Minibinder replacements against a bacterial CENP-V/GFA domain-containing protein

The binder covered a largely nonpolar surface of the target, a bacterial CENP-V/GFA domain-containing protein, where strands met proline-rich loops and the C-terminal tail. Structures and binding effects here were all inferred by computation, and none was measured.

Target sequence: MSDLEGGCACGSVRYKITQPPIAVGVCHCRQCQYSSGGGPNYVALAPRTAFELTKGYPKGFKSAGGSGSDVERVFCPECGTPLYSDPASMPFLAVKVGSLDDPSALSPAMHIWTAEAPPWHQMTPGLPAFPQGPPG

Starting binder, 78 residues: GLEDASEEEIEELKKILQIFFMYMWWVLEKNPDISRDQMEIFMDLFVELQQTDDLETKRKLVDEAIEEFEEFLESARQ

The two are predicted to dock like this:
Amino acid sequence: MSDLEGGCACGSVRYKITQPPIAVGVCHCRQCQYSSGGGPNYVALAPRTAFELTKGYPKGFKSAGGSGSDVERVFCPECGTPLYSDPASMPFLAVKVGSLDDPSALSPAMHIWTAEAPPWHQMTPGLPAFPQGPPG
Amino acid sequence: GLEDASEEEIEELKKILQIFFMYMWWVLEKNPDISRDQMEIFMDLFVELQQTDDLETKRKLVDEAIEEFEEFLESARQ
Repeated sequence: MSDLEGGCACGSVRYKITQPPIAVGVCHCRQCQYSSGGGPNYVALAPRTAFELTKGYPKGFKSAGGSGSDVERVFCPECGTPLYSDPASMPFLAVKVGSLDDPSALSPAMHIWTAEAPPWHQMTPGLPAFPQGPPG
Repeated sequence: GLEDASEEEIEELKKILQIFFMYMWWVLEKNPDISRDQMEIFMDLFVELQQTDDLETKRKLVDEAIEEFEEFLESARQ
């Protein structure tokens, strides 16, 4: 089991993930569309203990949700590359797969929040797709 | 049950376990007072499952992860 490595496009911020992601998915919600520039968010959930910054100092933007959990969106301040989201109340980070050195090392297992997708977001054939969160 | 699961069946169950994890996240976002304990145990089991080659051990880890998910559902009914 080798570490996954990643970072921003300019190289100023680097990280590694030392344990396998718990889940890999594609989120089509409106917030993910904003943070991905119109596409869905391809995300890998990593245990907090498995995530290490190895270079640089990323910047965060917190959404101060009134009743909900705070989520910090973390990005490179030099080039703007989105890196991960930090849902404060959860034991994992949501790493943007596009910031991995080799994103093809991972494969999504599902699509979620497809009800918020514009008609031109296409779903991977053969993967389960849920209009909102997955059913229990 | 799972005592008879093949390698291929285990790989399909791993995909289902990912969906269970996403469901736990969704429930916890809606119900912030529920403990994260089952989610953390489930995470540890899934990481170990990904690092294990022995089929019998894989079967046991999947069964344990499903049990933790069922316990999570029970605790969420409160």

The binder's first helix lay across target A23, L45, M110 and the tail around P134. Its second helix covered target P20, I22 and P91, and its third made no steady contact. Each mutant was built on the current lead, initially the starting binder, and compared with it.

Y23E, E29R and R36Q together were predicted to leave binding about unchanged. Binder E23 gave up packing on target P134 but hydrogen-bonded to the G136 backbone. R29 left target M90, and Q36 kept only the backbone hydrogen bond to target S89. Gains and losses may have cancelled, and the lead stayed.

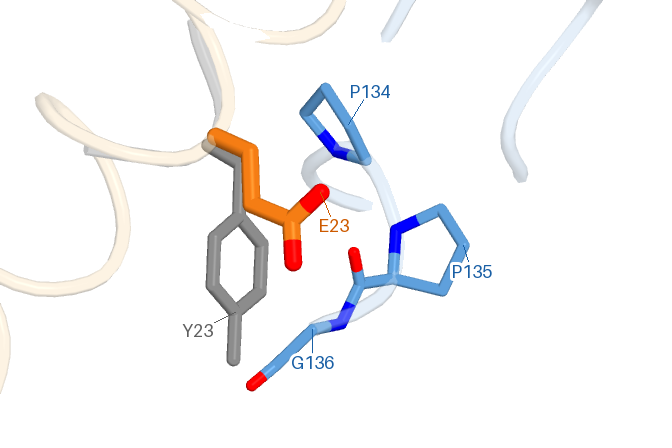
Y23E beside target P134, P135 and G136, with the old side chain gray, the new one orange and target residues blue. Each close-up shows one of several predicted models, with close polar atoms joined by dashes; the discussion ignores those that don't recur across predictions.

F21L with Y23F was predicted to weaken binding greatly. In the first helix, F21 had spanned target I22, L45 and F92, whereas leucine reached only I22. F23 kept the tyrosine's tail contacts, so losing the ring at 21 seemed the likelier cause.

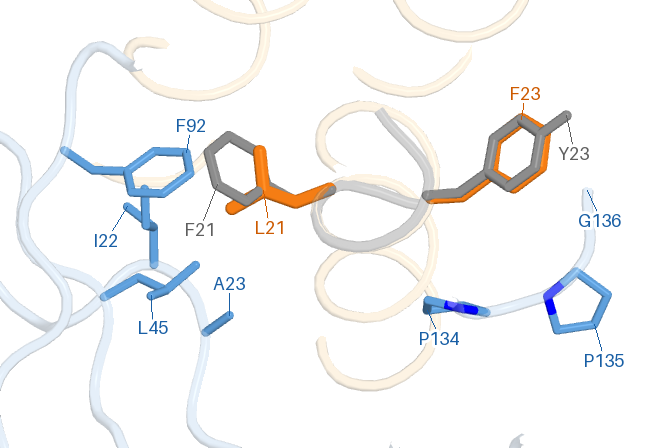
F21L and Y23F with target I22, L45, F92 and P134 to G136.

M22W and Q51L were predicted to strengthen binding, and this mutant became the current lead. Tryptophan kept methionine's contacts with target A23, L45, M110 and P134 and added G25 and I112. L51, in the second helix, still touched target P20. Either replacement could have helped by burying more nonpolar surface.

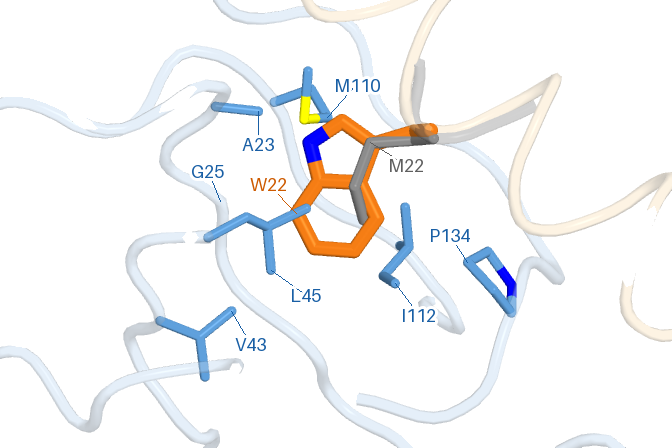
M22W among target A23, G25, L45, M110 and I112.

For K14R, W22M and E68T, the prediction was weaker binding. Binder M22 touched only target M110 and P134, and binder W25 lost the tail. Positions 14 and 68 had no steady target contact, which pointed to the smaller side chain at 22 without isolating it.

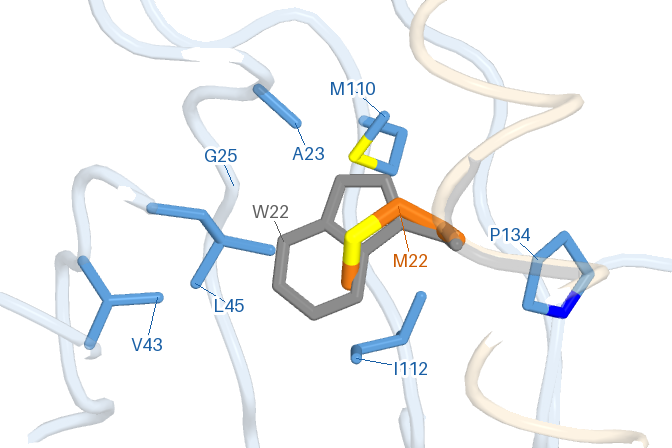
W22M near target A23, L45, M110 and P134.

F21M, F46S and L51Q were predicted to weaken binding. Binder M21 gained target A23 but lost L45, and S46 only grazed target I22, where phenylalanine had packed. Q51 still touched target P20. Removing two rings plausibly left the nonpolar patch around I22 poorly covered.

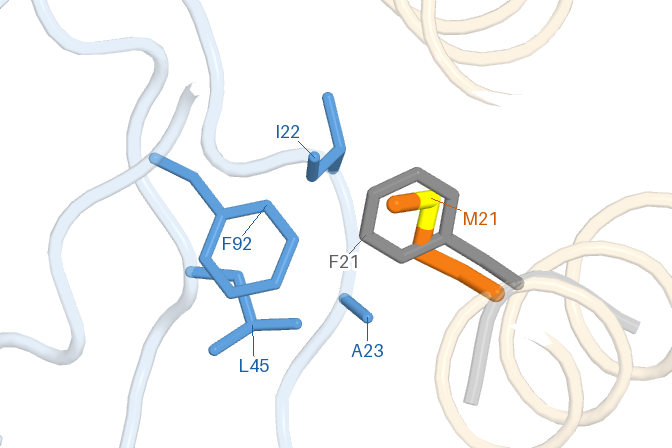
F21M facing target I22, A23, L45 and F92.

Pairing W22M with Y23N made little predicted difference, and the lead was kept. Methionine again covered less than tryptophan, but binder N23 hydrogen-bonded to the backbone of target P134 and P135, where the lead's tyrosine had no steady contact. The new bonds may have offset the lost packing.

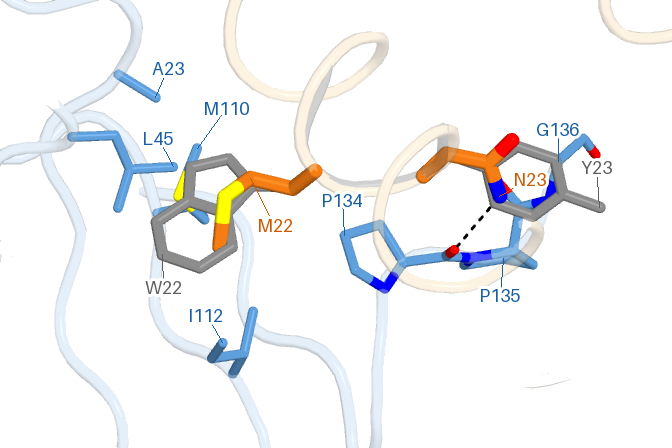
W22M and Y23N with target M110, I112 and P134 to G136.

E29Q, E40R, F46Q and V47A were predicted to weaken binding. Binder Q29 lost glutamate's hydrogen bond to target S69, R40 scarcely reached target P91, and A47 left target Q19. Q46 added a hydrogen bond to the target I22 backbone, apparently too little to compensate.

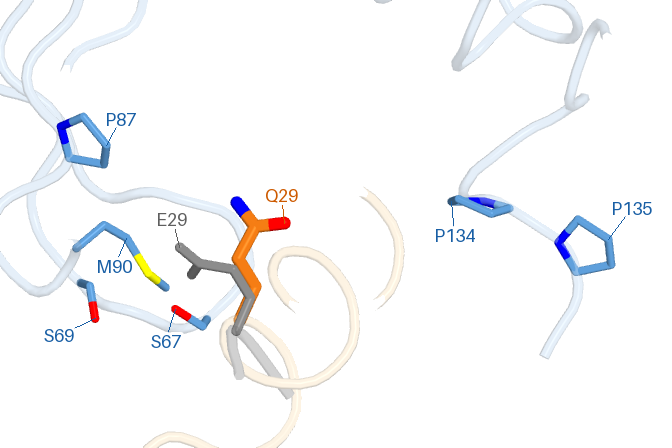
E29Q near target S69, M90 and P135.

Weaker binding was also predicted for W25V with W26Y, both in the first helix. W25 had stretched across target L45, P87, M90, F92, P134 and P135, while the short valine retained only M90 and F92. Y26 kept target G133 and traded Q132 and P134 for W113. Reduced coverage probably explained the result.

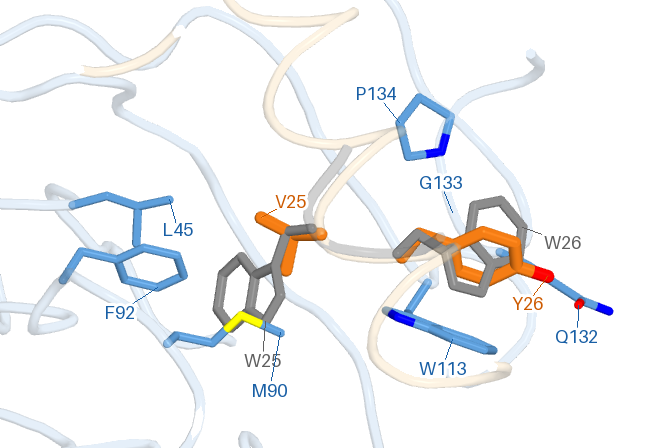
W25V and W26Y with target L45, M90, F92, W113 and G133.

G1S, Y23N and E68T were predicted to have essentially no effect, so none was kept. None of these binder positions touched the target steadily before or after. Asparagine at 23 therefore did not always engage the tail.

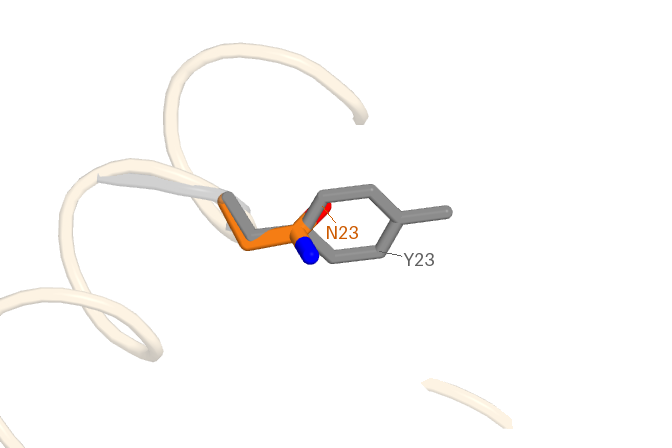
Y23N, with no target residue close enough to be drawn.

E29T, R36M and M43W were predicted to weaken binding sharply. Binder T29 lost the hydrogen bond to target S69, and M36 could not reproduce arginine's bonds to target S89. W43 added target L45 and A46, but binder F21 lost target I22, suggesting that the larger ring crowded its neighbor.

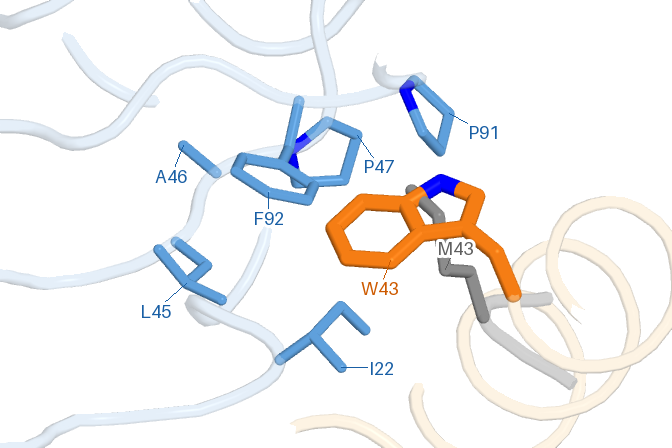
M43W among target I22, L45, A46, P47, P91 and F92.

A large predicted weakening followed Q18N, L28Y, E40R and L51N. Binder Q18 had hydrogen-bonded to the backbone of target V24, and asparagine, one carbon shorter, lost both that bond and the contact with A109. Y28 stayed on target M90, R40 drew back from target P91, and N51 exchanged packing on target P20 for a hydrogen bond to Q19. The shortened reach at 18 was one plausible cause.

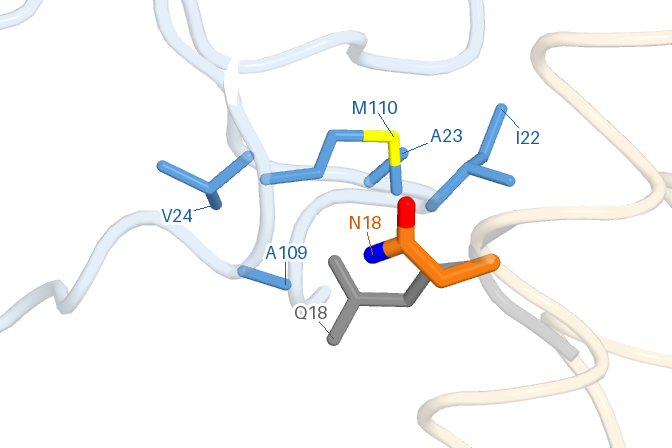
Q18N beside target A23, V24 and A109.

W22M with F69H was predicted to weaken binding severely, and the complex could not be modelled with confidence. The lead's W22 had covered the target from A23 to I112, while F69, in the third helix, had no steady target contact. These contacts did not explain so large a drop.

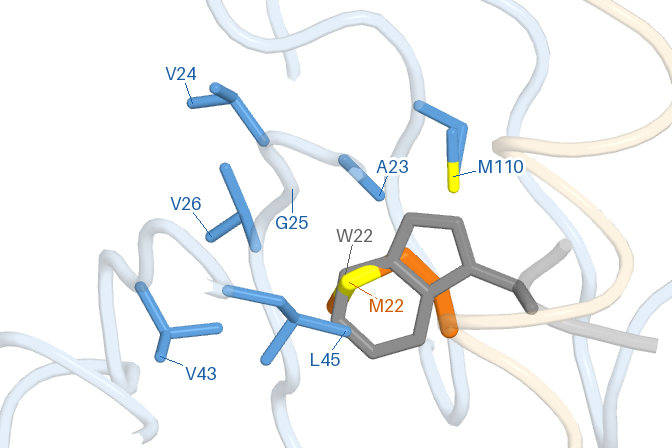
W22M near target A23, G25, L45 and M110.

E29R, M39I, F46A and L51F were predicted to weaken binding greatly. Binder R29 lost the hydrogen bond to target S69. In the second helix, I39 lost target P91 and barely reached F92, A46 only brushed target I22, and F51 moved from target P20 to Q19. Packing seemed to have thinned along that whole helix.

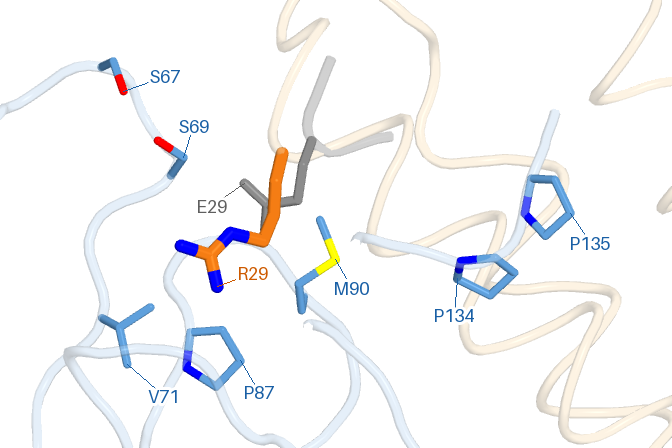
E29R near target S67, S69, M90 and P135.

With F21T and M39K, binding was predicted to weaken drastically, and no reliable placement emerged. Binder F21 and M39 had both rested on target F92. A small polar residue and a charged one were presumably poor partners for that nonpolar patch.

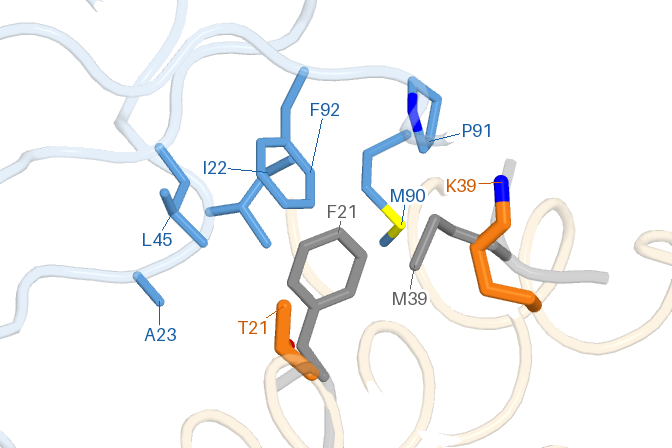
F21T and M39K with target I22, L45, P91 and F92.

F20K, Y23N and T52S were predicted to strengthen binding, and all three entered the current lead. Binder N23 hydrogen-bonded to the target P134 backbone and packed on P135 and G136, where tyrosine had lacked steady contact. K20 grazed target G136, perhaps favored by the terminal carboxylate, and loop residue S52 made no contact. Since earlier Y23N mutants were neutral, asparagine alone could not be credited.

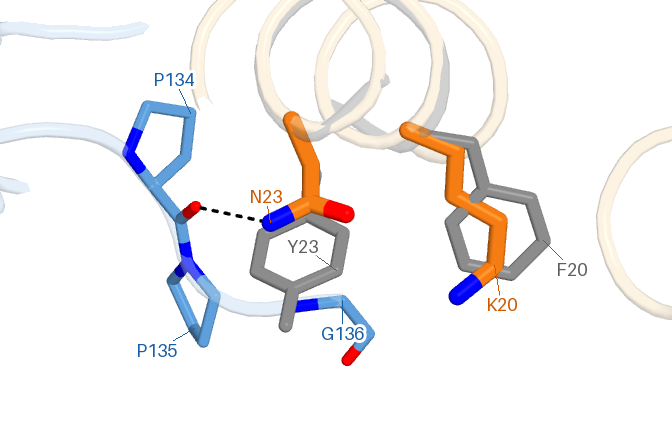
Y23N and F20K beside target P134, P135 and G136.

W22M, V47T, A65T and F69H were predicted to strengthen binding, giving a new current lead. Binder M22 retained only target A23, M110 and P134, T47 kept target Q19 but lost P20, T65 made no contact, and H69 stayed on target G136. Elsewhere, binder I19 gained target P128, L73 gained target G136, and Q50 hydrogen-bonded to the target P21 backbone. W22M and F69H had fared badly together before, so their effect evidently depended on the surrounding sequence.

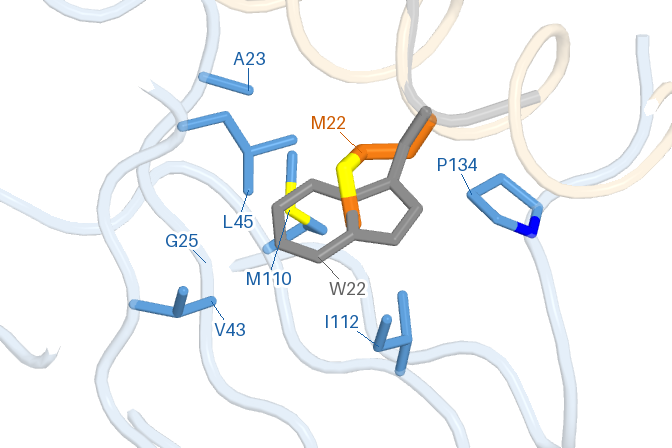
W22M among target A23, L45, M110, I112 and P134.

M22I, E29L, F46I and L51I were predicted to weaken binding greatly, leaving the binder's position uncertain. Leucine could not supply binder E29's hydrogen bond to target S67. The isoleucines replaced side chains resting on target M110, I22 and P20, respectively, and their branching near the backbone may have suited those sites poorly.

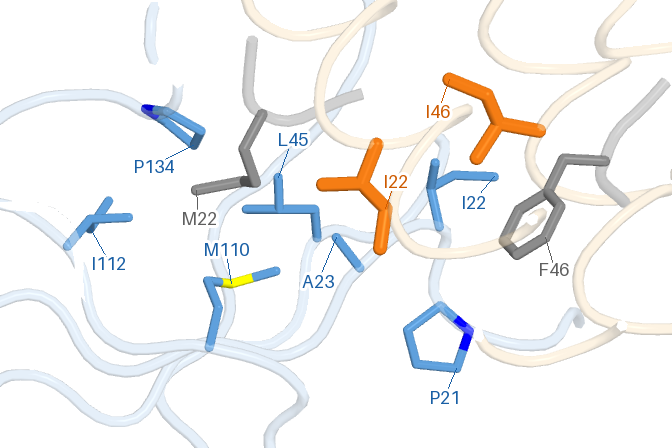
M22I and F46I, laid onto the earlier design's pose, with target I22, A23, L45 and M110.

The best design was the lead that took up W22M, V47T, A65T and F69H. It differed from the start by F20K, Y23N, V47T, Q51L, T52S, A65T and F69H, and was predicted to bind far more strongly, with a confidently modelled interface.

Final binder: GLEDASEEEIEELKKILQIKFMNMWWVLEKNPDISRDQMEIFMDLFTELQLSDDLETKRKLVDETIEEHEEFLESARQ

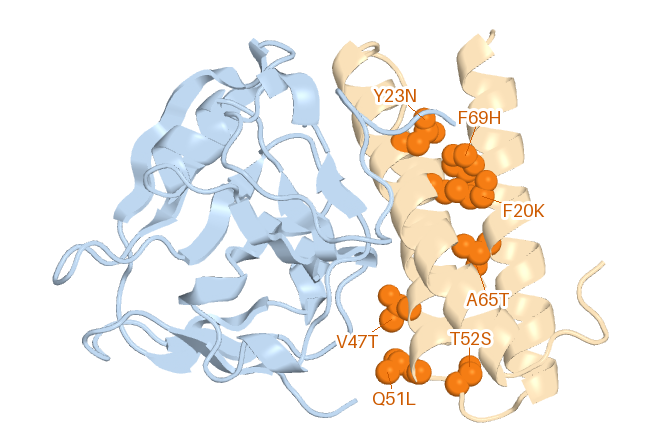
The final complex, with the target pale blue, the binder pale orange and side chains differing from the start as orange spheres.

The predictions favored large nonpolar side chains over the target's strands and adjoining loop: binder F21 on target I22, L45 and F92, W25 on target L45, M90 and F92, M39 and M43 on target P91, and F46 on target I22. Position 22 accepted methionine or tryptophan against target A23 and M110, depending on context, and all improved leads had L51 on target P20.

Around this core, they favored polar side chains able to reach specific partners: binder Q18 to the target V24 backbone, E29 to target S67 or S69, R36 to target S89, and N23, alongside K20, to the tail. Mutants that shrank binder positions 18, 21, 25 or 46, put a charge at 39 or 40 where methionine or an acid had been, or enlarged 43 were all predicted to bind more weakly. Since replacements always came in groups, these preferences remained inferences about individual positions.